Q: What is the target, and where does the binder sit on it?

A: It is a DUF4145 domain-containing protein from a Berkelbacteria bacterium. The site is mostly helical, mixing lysines and arginines with aromatic, polar and acidic side chains.

Q: The target sequence is: MMKFLLGLLGFKSRSNFKKVDWLAVDVKLRQFNQMSLSADQATKKQLLIQADNLVDQILKQSSTRGQTMGERLKALRSILPSKLYSRLWQAHIKRNELVHESDSFVADWEIQKHLQSFKEAIEYLRGR

The starting 68-residue minibinder is: NMTPEELVAALESVENLIRKAQKRIAAHIEAGGDGAIEDVIDQLLIIESLLEDYESFATELRRQLRAA

Modelled complex:
């Protein structure tokens, strides 16, 4: 009983998603929807890179621990449902691919899959 | 809507992504150390998600071929 109450009150001190500027996040999400309509490969790649950066900005504003995006994402393992966490991690792997491989290509189904994964993770963190 | 040709290409792409995840699992097992188990579990969950994608594309391909 006491341990459960401390869990509700005490242990959220590691990450506080109420600190996040959610209005700015919503502006960015609307921007991503507009970018997702583009046929241009450069715009599609930038969409995924910017969505990945937005997640990391949310983690930084919430004081989530970690020196790198990868470390901050690993901190989310205990916060996110396991399937959502794995989809977010997969989206981050794709973003790293796009940054490091000059001949990379993003199919429309990949854009939709990863954009949805970023959006679902962001909305889950908003509700925390 | 994806064409049958695009669906076949997506199936192949998912297979390649699964192979990449399997290689990361093997590397984590070889390296060992603290956190290797968690890293392997993360990759297994990614493979589970990719298998769901594969089934979704295969189902859509079957639907389109039956409608033709």
């Amino acid at each position: 009983m006491m341990k459960f109450l401390l869990g509700l009150l005490g242990f959220k001190s590691r990450s506080n998603f109420k600190k996040v500027d959610w209005l700015a996040v919503d502006v960015k999400l609307r921007q991503f929807n507009q970018m997702s309509l583009s046929a241009d490969q450069a715009t599609k790649k930038q969409l995924l890179i910017q969505a990945d950066n937005l997640v990391d900005q949310i983690l930084k504003q919430s004081s989530t621990r970690g020196q790198t995006m990868g470390e901050r994402l690993k901190a989310l393992r205990s916060i996110l449902p396991s399937k959502l966490y794995s989809r977010l991690w997969q989206a981050h792997i794709k973003r790293n691919e796009l940054v490091h491989e000059s001949d990379s290509f993003v199919a429309d189904w990949e854009i939709q899959k990863h954009l949805q994964s970023f959006k679902e993770a962001i909305e889950y963190l908003r509700g925390r | 809507n994806m064409t049958p040709e695009e669906l076949v290409a997506a199936l192949e792409s998912v297979e390649n992504l699964i192979r990449k995840a399997q290689k990361r699992i093997a590397a984590h097992i070889e390296a060992g150390g603290d956190g290797a188990i968690e890293d392997v579990i993360d990759q297994l969950l990614i493979i589970e998600s990719l298998l769901e994608d594969y089934e979704s594309f295969a189902t859509e391909l079957r639907r389109q071929l039956r409608a033709a």

How do they meet?

A: The binder's second helix pairs D39, D42, E52 and D53 with target K74, R77, K83 and K113, respectively. Binder M2, A10 and F57 surround target W109. All structures and affinity outcomes here are computed predictions, not measurements. Mutations are always in the binder, and residues numbered above 68 are the target's.

Q: What does S13T do in the first helix?

A: It is expected to enhance affinity and becomes the baseline. Serine only grazes target W109, whereas threonine packs against it, probably through its added methyl group.

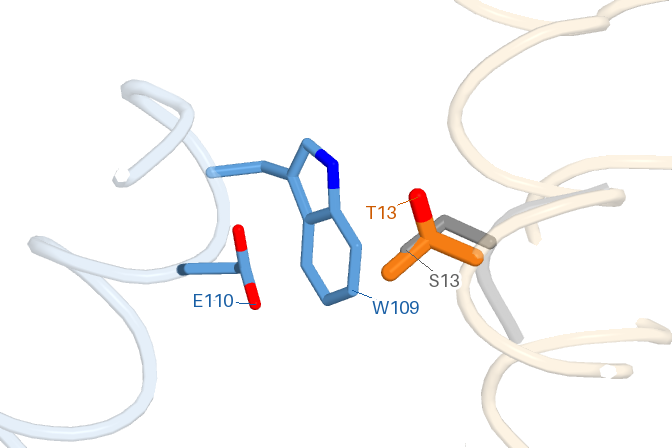
S13T beside target W109 and E110, with the old side chain gray, the new one orange and target residues blue. Dashes in these pictures mark polar contacts in a single prediction; a bond that most other predictions lack is treated as absent in the text.

Q: And E38L, in the second helix?

A: This mutant ranks better and is carried forward. Glutamate hardly engages target R77 despite their opposite charges. Leucine rests against it, plausibly using the hydrocarbon stretch of the arginine.

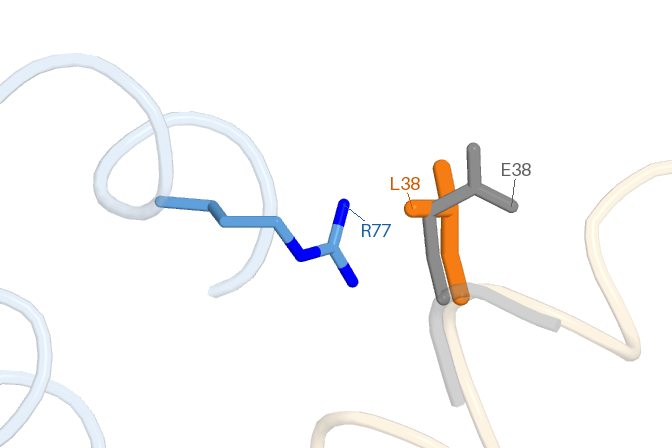
E38L beside target R77.

Q: What about D42Y/L45I/S49A/D53Y, along the same helix?

A: It ranks far worse, with no reliable binding pose. The baseline has salt bridges from D42 to target R77 and D53 to K113, plus hydrogen bonds from D42 to Y85, S49 to Q90 and the L45 backbone to S86. Removing so many polar partners may explain the drop, though no mutation can be singled out.

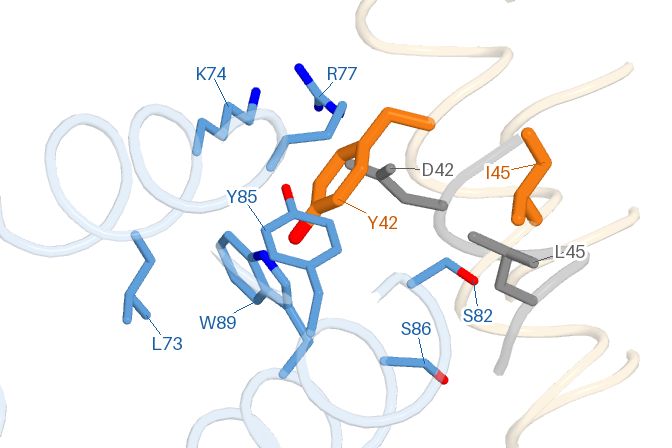
D42Y/L45I overlaid on the baseline pose, near target R77, S82, Y85 and S86.

Q: How does R24Y fare in the first helix?

A: It is expected to reduce affinity sharply. Arginine brushes target I93, while tyrosine finds no lasting contact, and binder I46 loses its backbone hydrogen bond to S86. These small changes don't fully explain so large a drop.

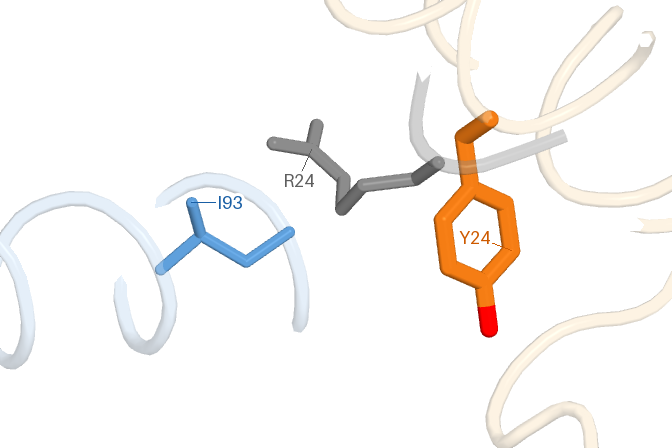
R24Y beside target I93.

Q: What happens with L50T in the second helix?

A: The mutant ranks far worse and cannot be placed with confidence. Leucine only skims target Q90 and K113, but may provide bulk and helix stability that the smaller, beta-branched threonine lacks.

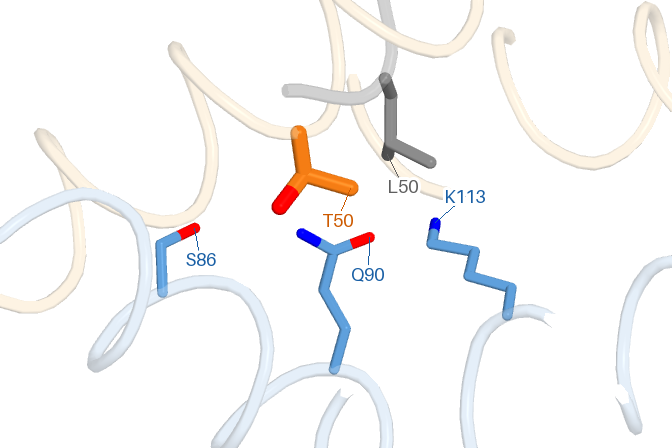
L50T overlaid on the baseline pose, near target S86, Q90 and K113.

Q: And M2E/L38V/L45K/I46R, in the opening loop and second helix?

A: A large loss of affinity is expected, and the pose becomes uncertain. In the baseline, M2 lies against target W109, L38 against R77 and I46 against Q90, while L45 and I46 make backbone hydrogen bonds to S86. Charges may suit these packing positions poorly, especially positive ones near a basic surface.

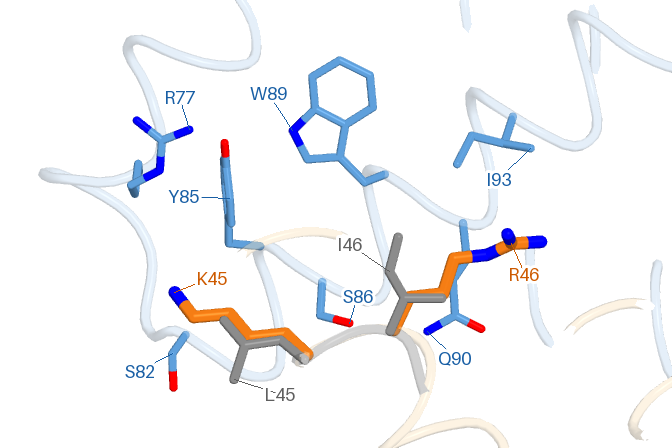
L45K/I46R overlaid on the baseline pose, near target S82, S86, W89 and Q90.

Q: What of V8I/L38E/L45Y/F57L, across both helices?

A: It ranks far worse, without a dependable pose. L38E undoes the earlier gain at target R77, F57L removes an aromatic partner of W109, and L45Y adds bulk near S86. Binder V8 has no stable contact to lose. Their separate effects are unresolved.

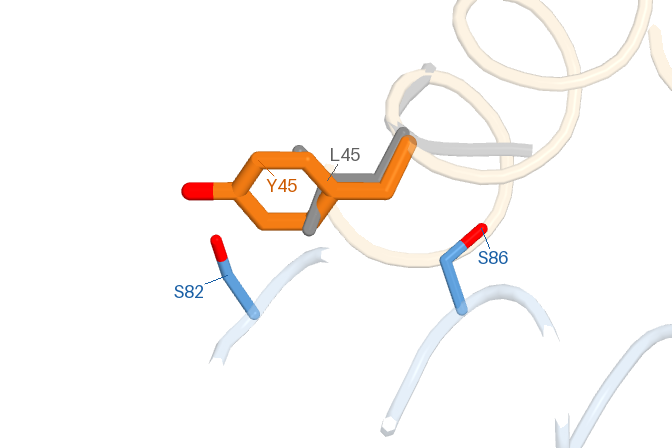
L45Y overlaid on the baseline pose, near target S82 and S86.

Q: What does R24A do?

A: It is expected to reduce affinity greatly. The light contact with target I93 disappears, as do the links from binder D39 to K74 and D42 to Y85 through its hydrogen bond. L45 trades its backbone bond to S86 for packing against S82. Since alanine and tyrosine both fare poorly, arginine may help set the binder's orientation.

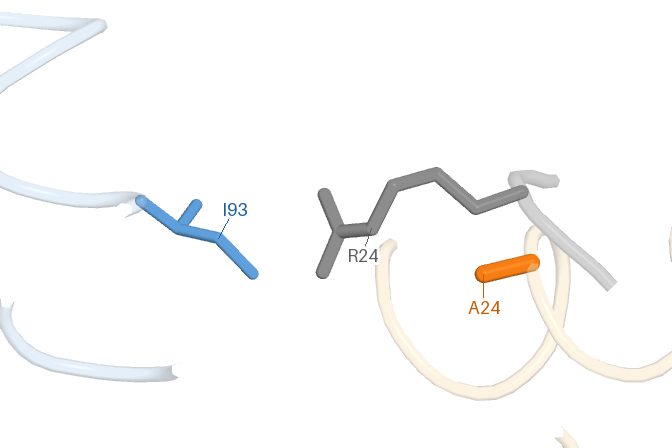
R24A beside target I93.

Q: And K20R, one turn away?

A: That ranks worse. Lysine forms a salt bridge with target E97, and arginine reaches E101 as well, but binder I46 loses its backbone bond to S86. The added pairing may come at the cost of fit elsewhere.

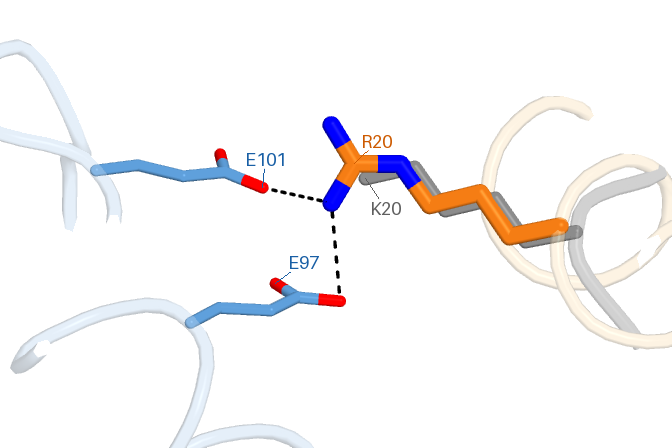
K20R beside target E97 and E101.

Q: How does L50D compare with the baseline?

A: Predicted affinity falls steeply, and no clear pose emerges. Aspartate might seem suited to nearby target K113, but like threonine it is smaller and more polar than leucine, and less favorable in a helix.

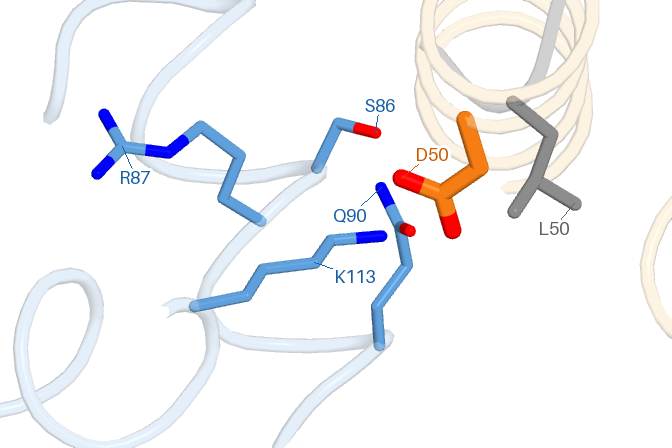
L50D overlaid on the baseline pose, near target R87, Q90 and K113.

Q: What about L17Q/L51R/E55D/A68Q, spanning both helices and the tail?

A: This combination ranks better and becomes the baseline. Position 17 shifts from grazing target E97 to grazing W109 and E110, while the other mutated positions make no persistent contact before or after. The backbone bonds to S86 give way to packing of binder I46 against S86 and W89, and L50 against Q90. The binder may sit more snugly, but the credit belongs to the set.

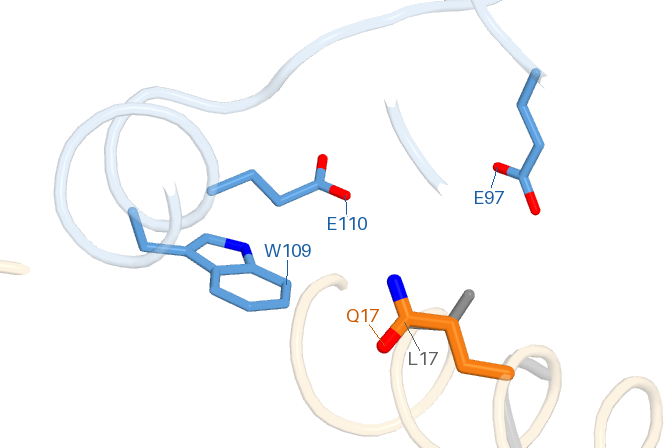
L17Q beside target E97, W109 and E110.

Q: And A10I/D39N/D42V/L45M, across both helices?

A: It ranks far worse, and its placement is unreliable. It removes the acids that pair with target K74 and R77, enlarges A10 against W109, and alters a residue lightly touching S82 and S86. Lost charge pairing and crowding are both plausible causes.

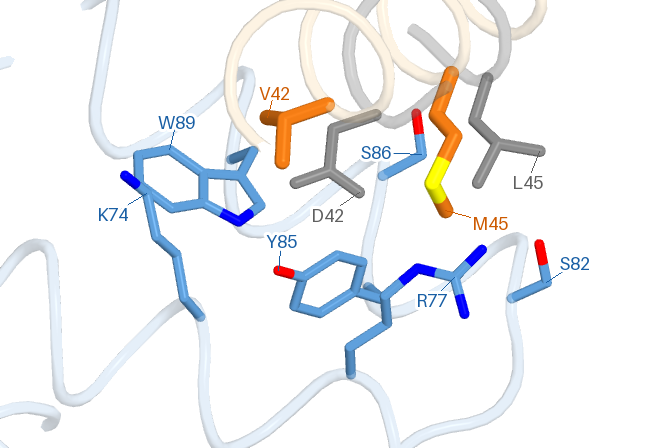
D42V/L45M near target K74, R77, S82, Y85 and S86.

Q: What does L38K/D39R/L45I/S49E do to the second helix?

A: It is expected to reduce affinity substantially, leaving no trustworthy pose. Positive charges replace the partners of target R77 and K74, which could cause repulsion. The serine bonded to Q90 and the leucine near S82 also change, so the cause may be shared.

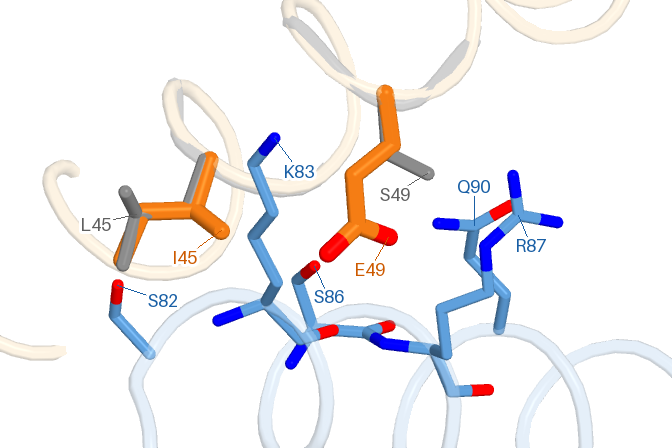
L45I/S49E overlaid on the baseline pose, near target S82, S86 and Q90.

Q: How about L50H?

A: This mutant ranks far worse. Histidine still lies against target Q90, and binder D39 gains a salt bridge to R77, but I46 loses its packing with S86 and W89. Together with threonine and aspartate, this suggests that leucine's nonpolar shape supports the surrounding fit.

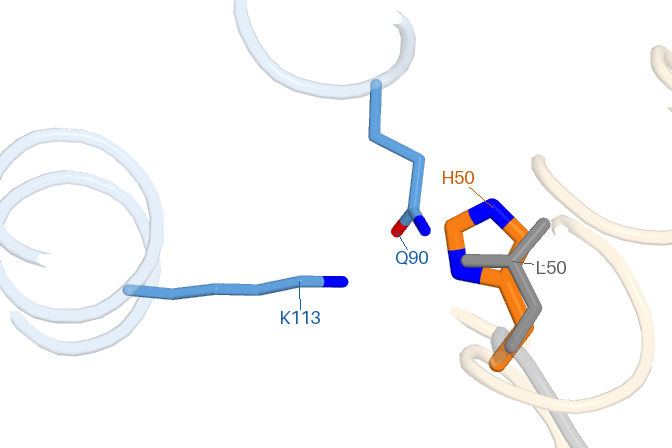
L50H beside target Q90 and K113.

Q: And D53E, a turn farther along?

A: Affinity is expected to drop sharply. Aspartate pairs with target R87 and K113 in this baseline, whereas glutamate pairs with and leans on K113 alone. Binder I46 also loses packing with S86 and W89, and L50 with Q90. The charge is unchanged, so the extra length probably disturbs the fit.

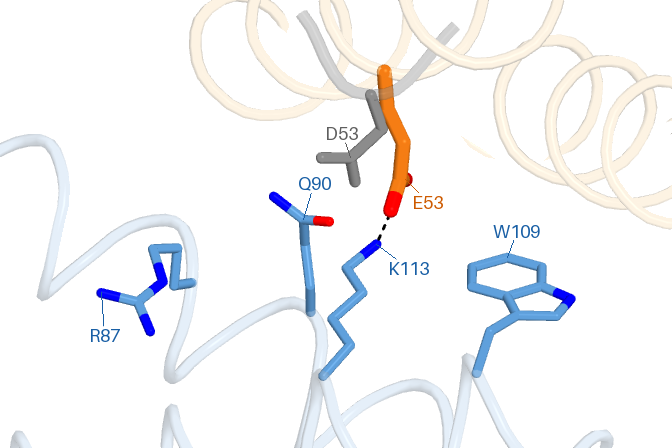
D53E near target R87, Q90, W109 and K113.

Q: What does D42S do on its own?

A: It ranks far worse. Aspartate forms a salt bridge with target R77 and both packs against and hydrogen bonds to Y85, while serine merely brushes them and S86. Binder D39 picks up R77 and L45 settles against S86, but I46 parts from W89, S49 from Q90 and E52 from K83. D42 therefore seems to anchor the helix.

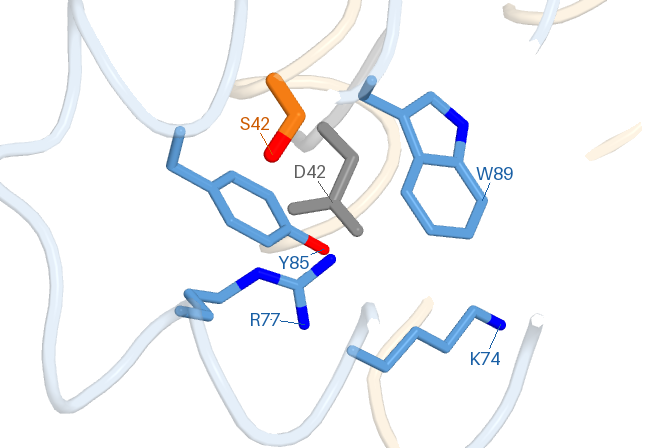
D42S near target K74, R77, Y85 and W89.

Q: And E52Q, in the same helix?

A: A large reduction in affinity is expected. Glutamine is similar in size but neutral, and the salt bridge to target K83 vanishes with nothing in its place. Packing of I46 with W89 and L50 with Q90 goes too, suggesting that the charge helps hold the helix down.

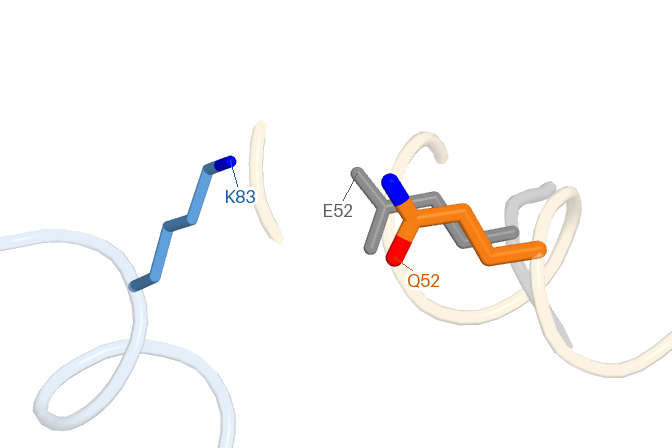
E52Q beside target K83.

Q: What about Q17I in the first helix?

A: It ranks worse. Isoleucine loses glutamine's light contacts with target W109 and E110. The backbone bonds from L45 and I46 to S86 return, while I46 leaves W89. This resembles the arrangement with leucine at 17, so glutamine may favor the better packing.

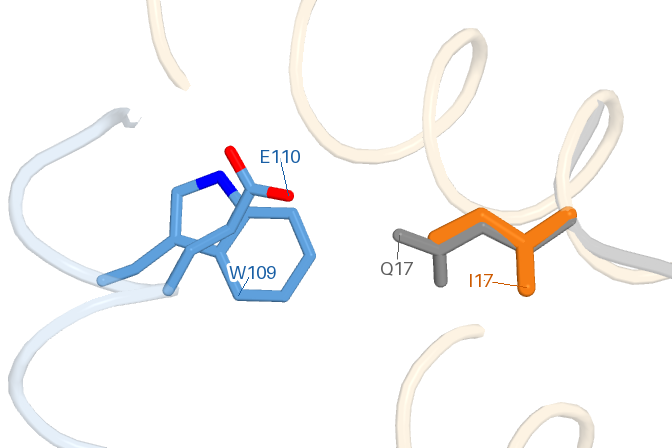
Q17I beside target W109 and E110.

Q: Which design ranks best overall?

A: The one carrying S13T/L17Q/E38L/L51R/E55D/A68Q. It ranks far better than the start, and its interface is predicted with confidence. Its sequence is: NMTPEELVAALETVENQIRKAQKRIAAHIEAGGDGAILDVIDQLLIIESLREDYDSFATELRRQLRAQ

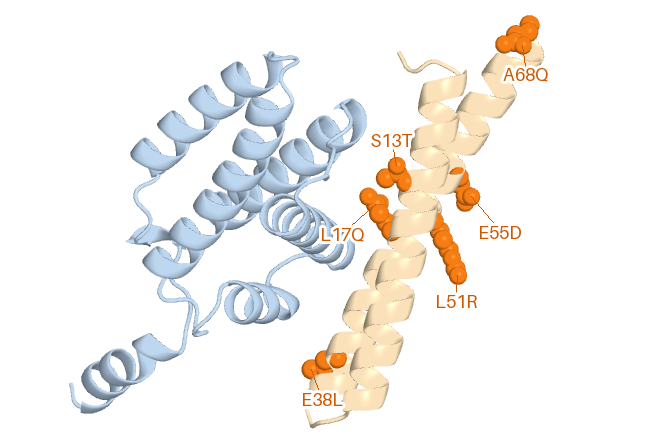
The final complex, with the target pale blue, the binder pale orange and side chains that differ from the start as orange spheres.

Q: What does this target want from a binder?

A: The predictions favor a helix that presents acids to the target's basic residues: D39 to K74, D42 to R77, E52 to K83, and D53 to R87 and K113. Single mutations support the last three, with the shorter acid preferred at 53. Among these acids, nonpolar L38, I46 and L50 provide packing, and S49 hydrogen bonds to target Q90.

They also favor enclosing target W109 with binder M2, A10, T13, V14 and F57, and keeping glutamine at 17, lysine at 20 and arginine at 24. They argue against neutralizing the acids, putting polar residues at 50, or assuming that a swap is harmless because it keeps the charge.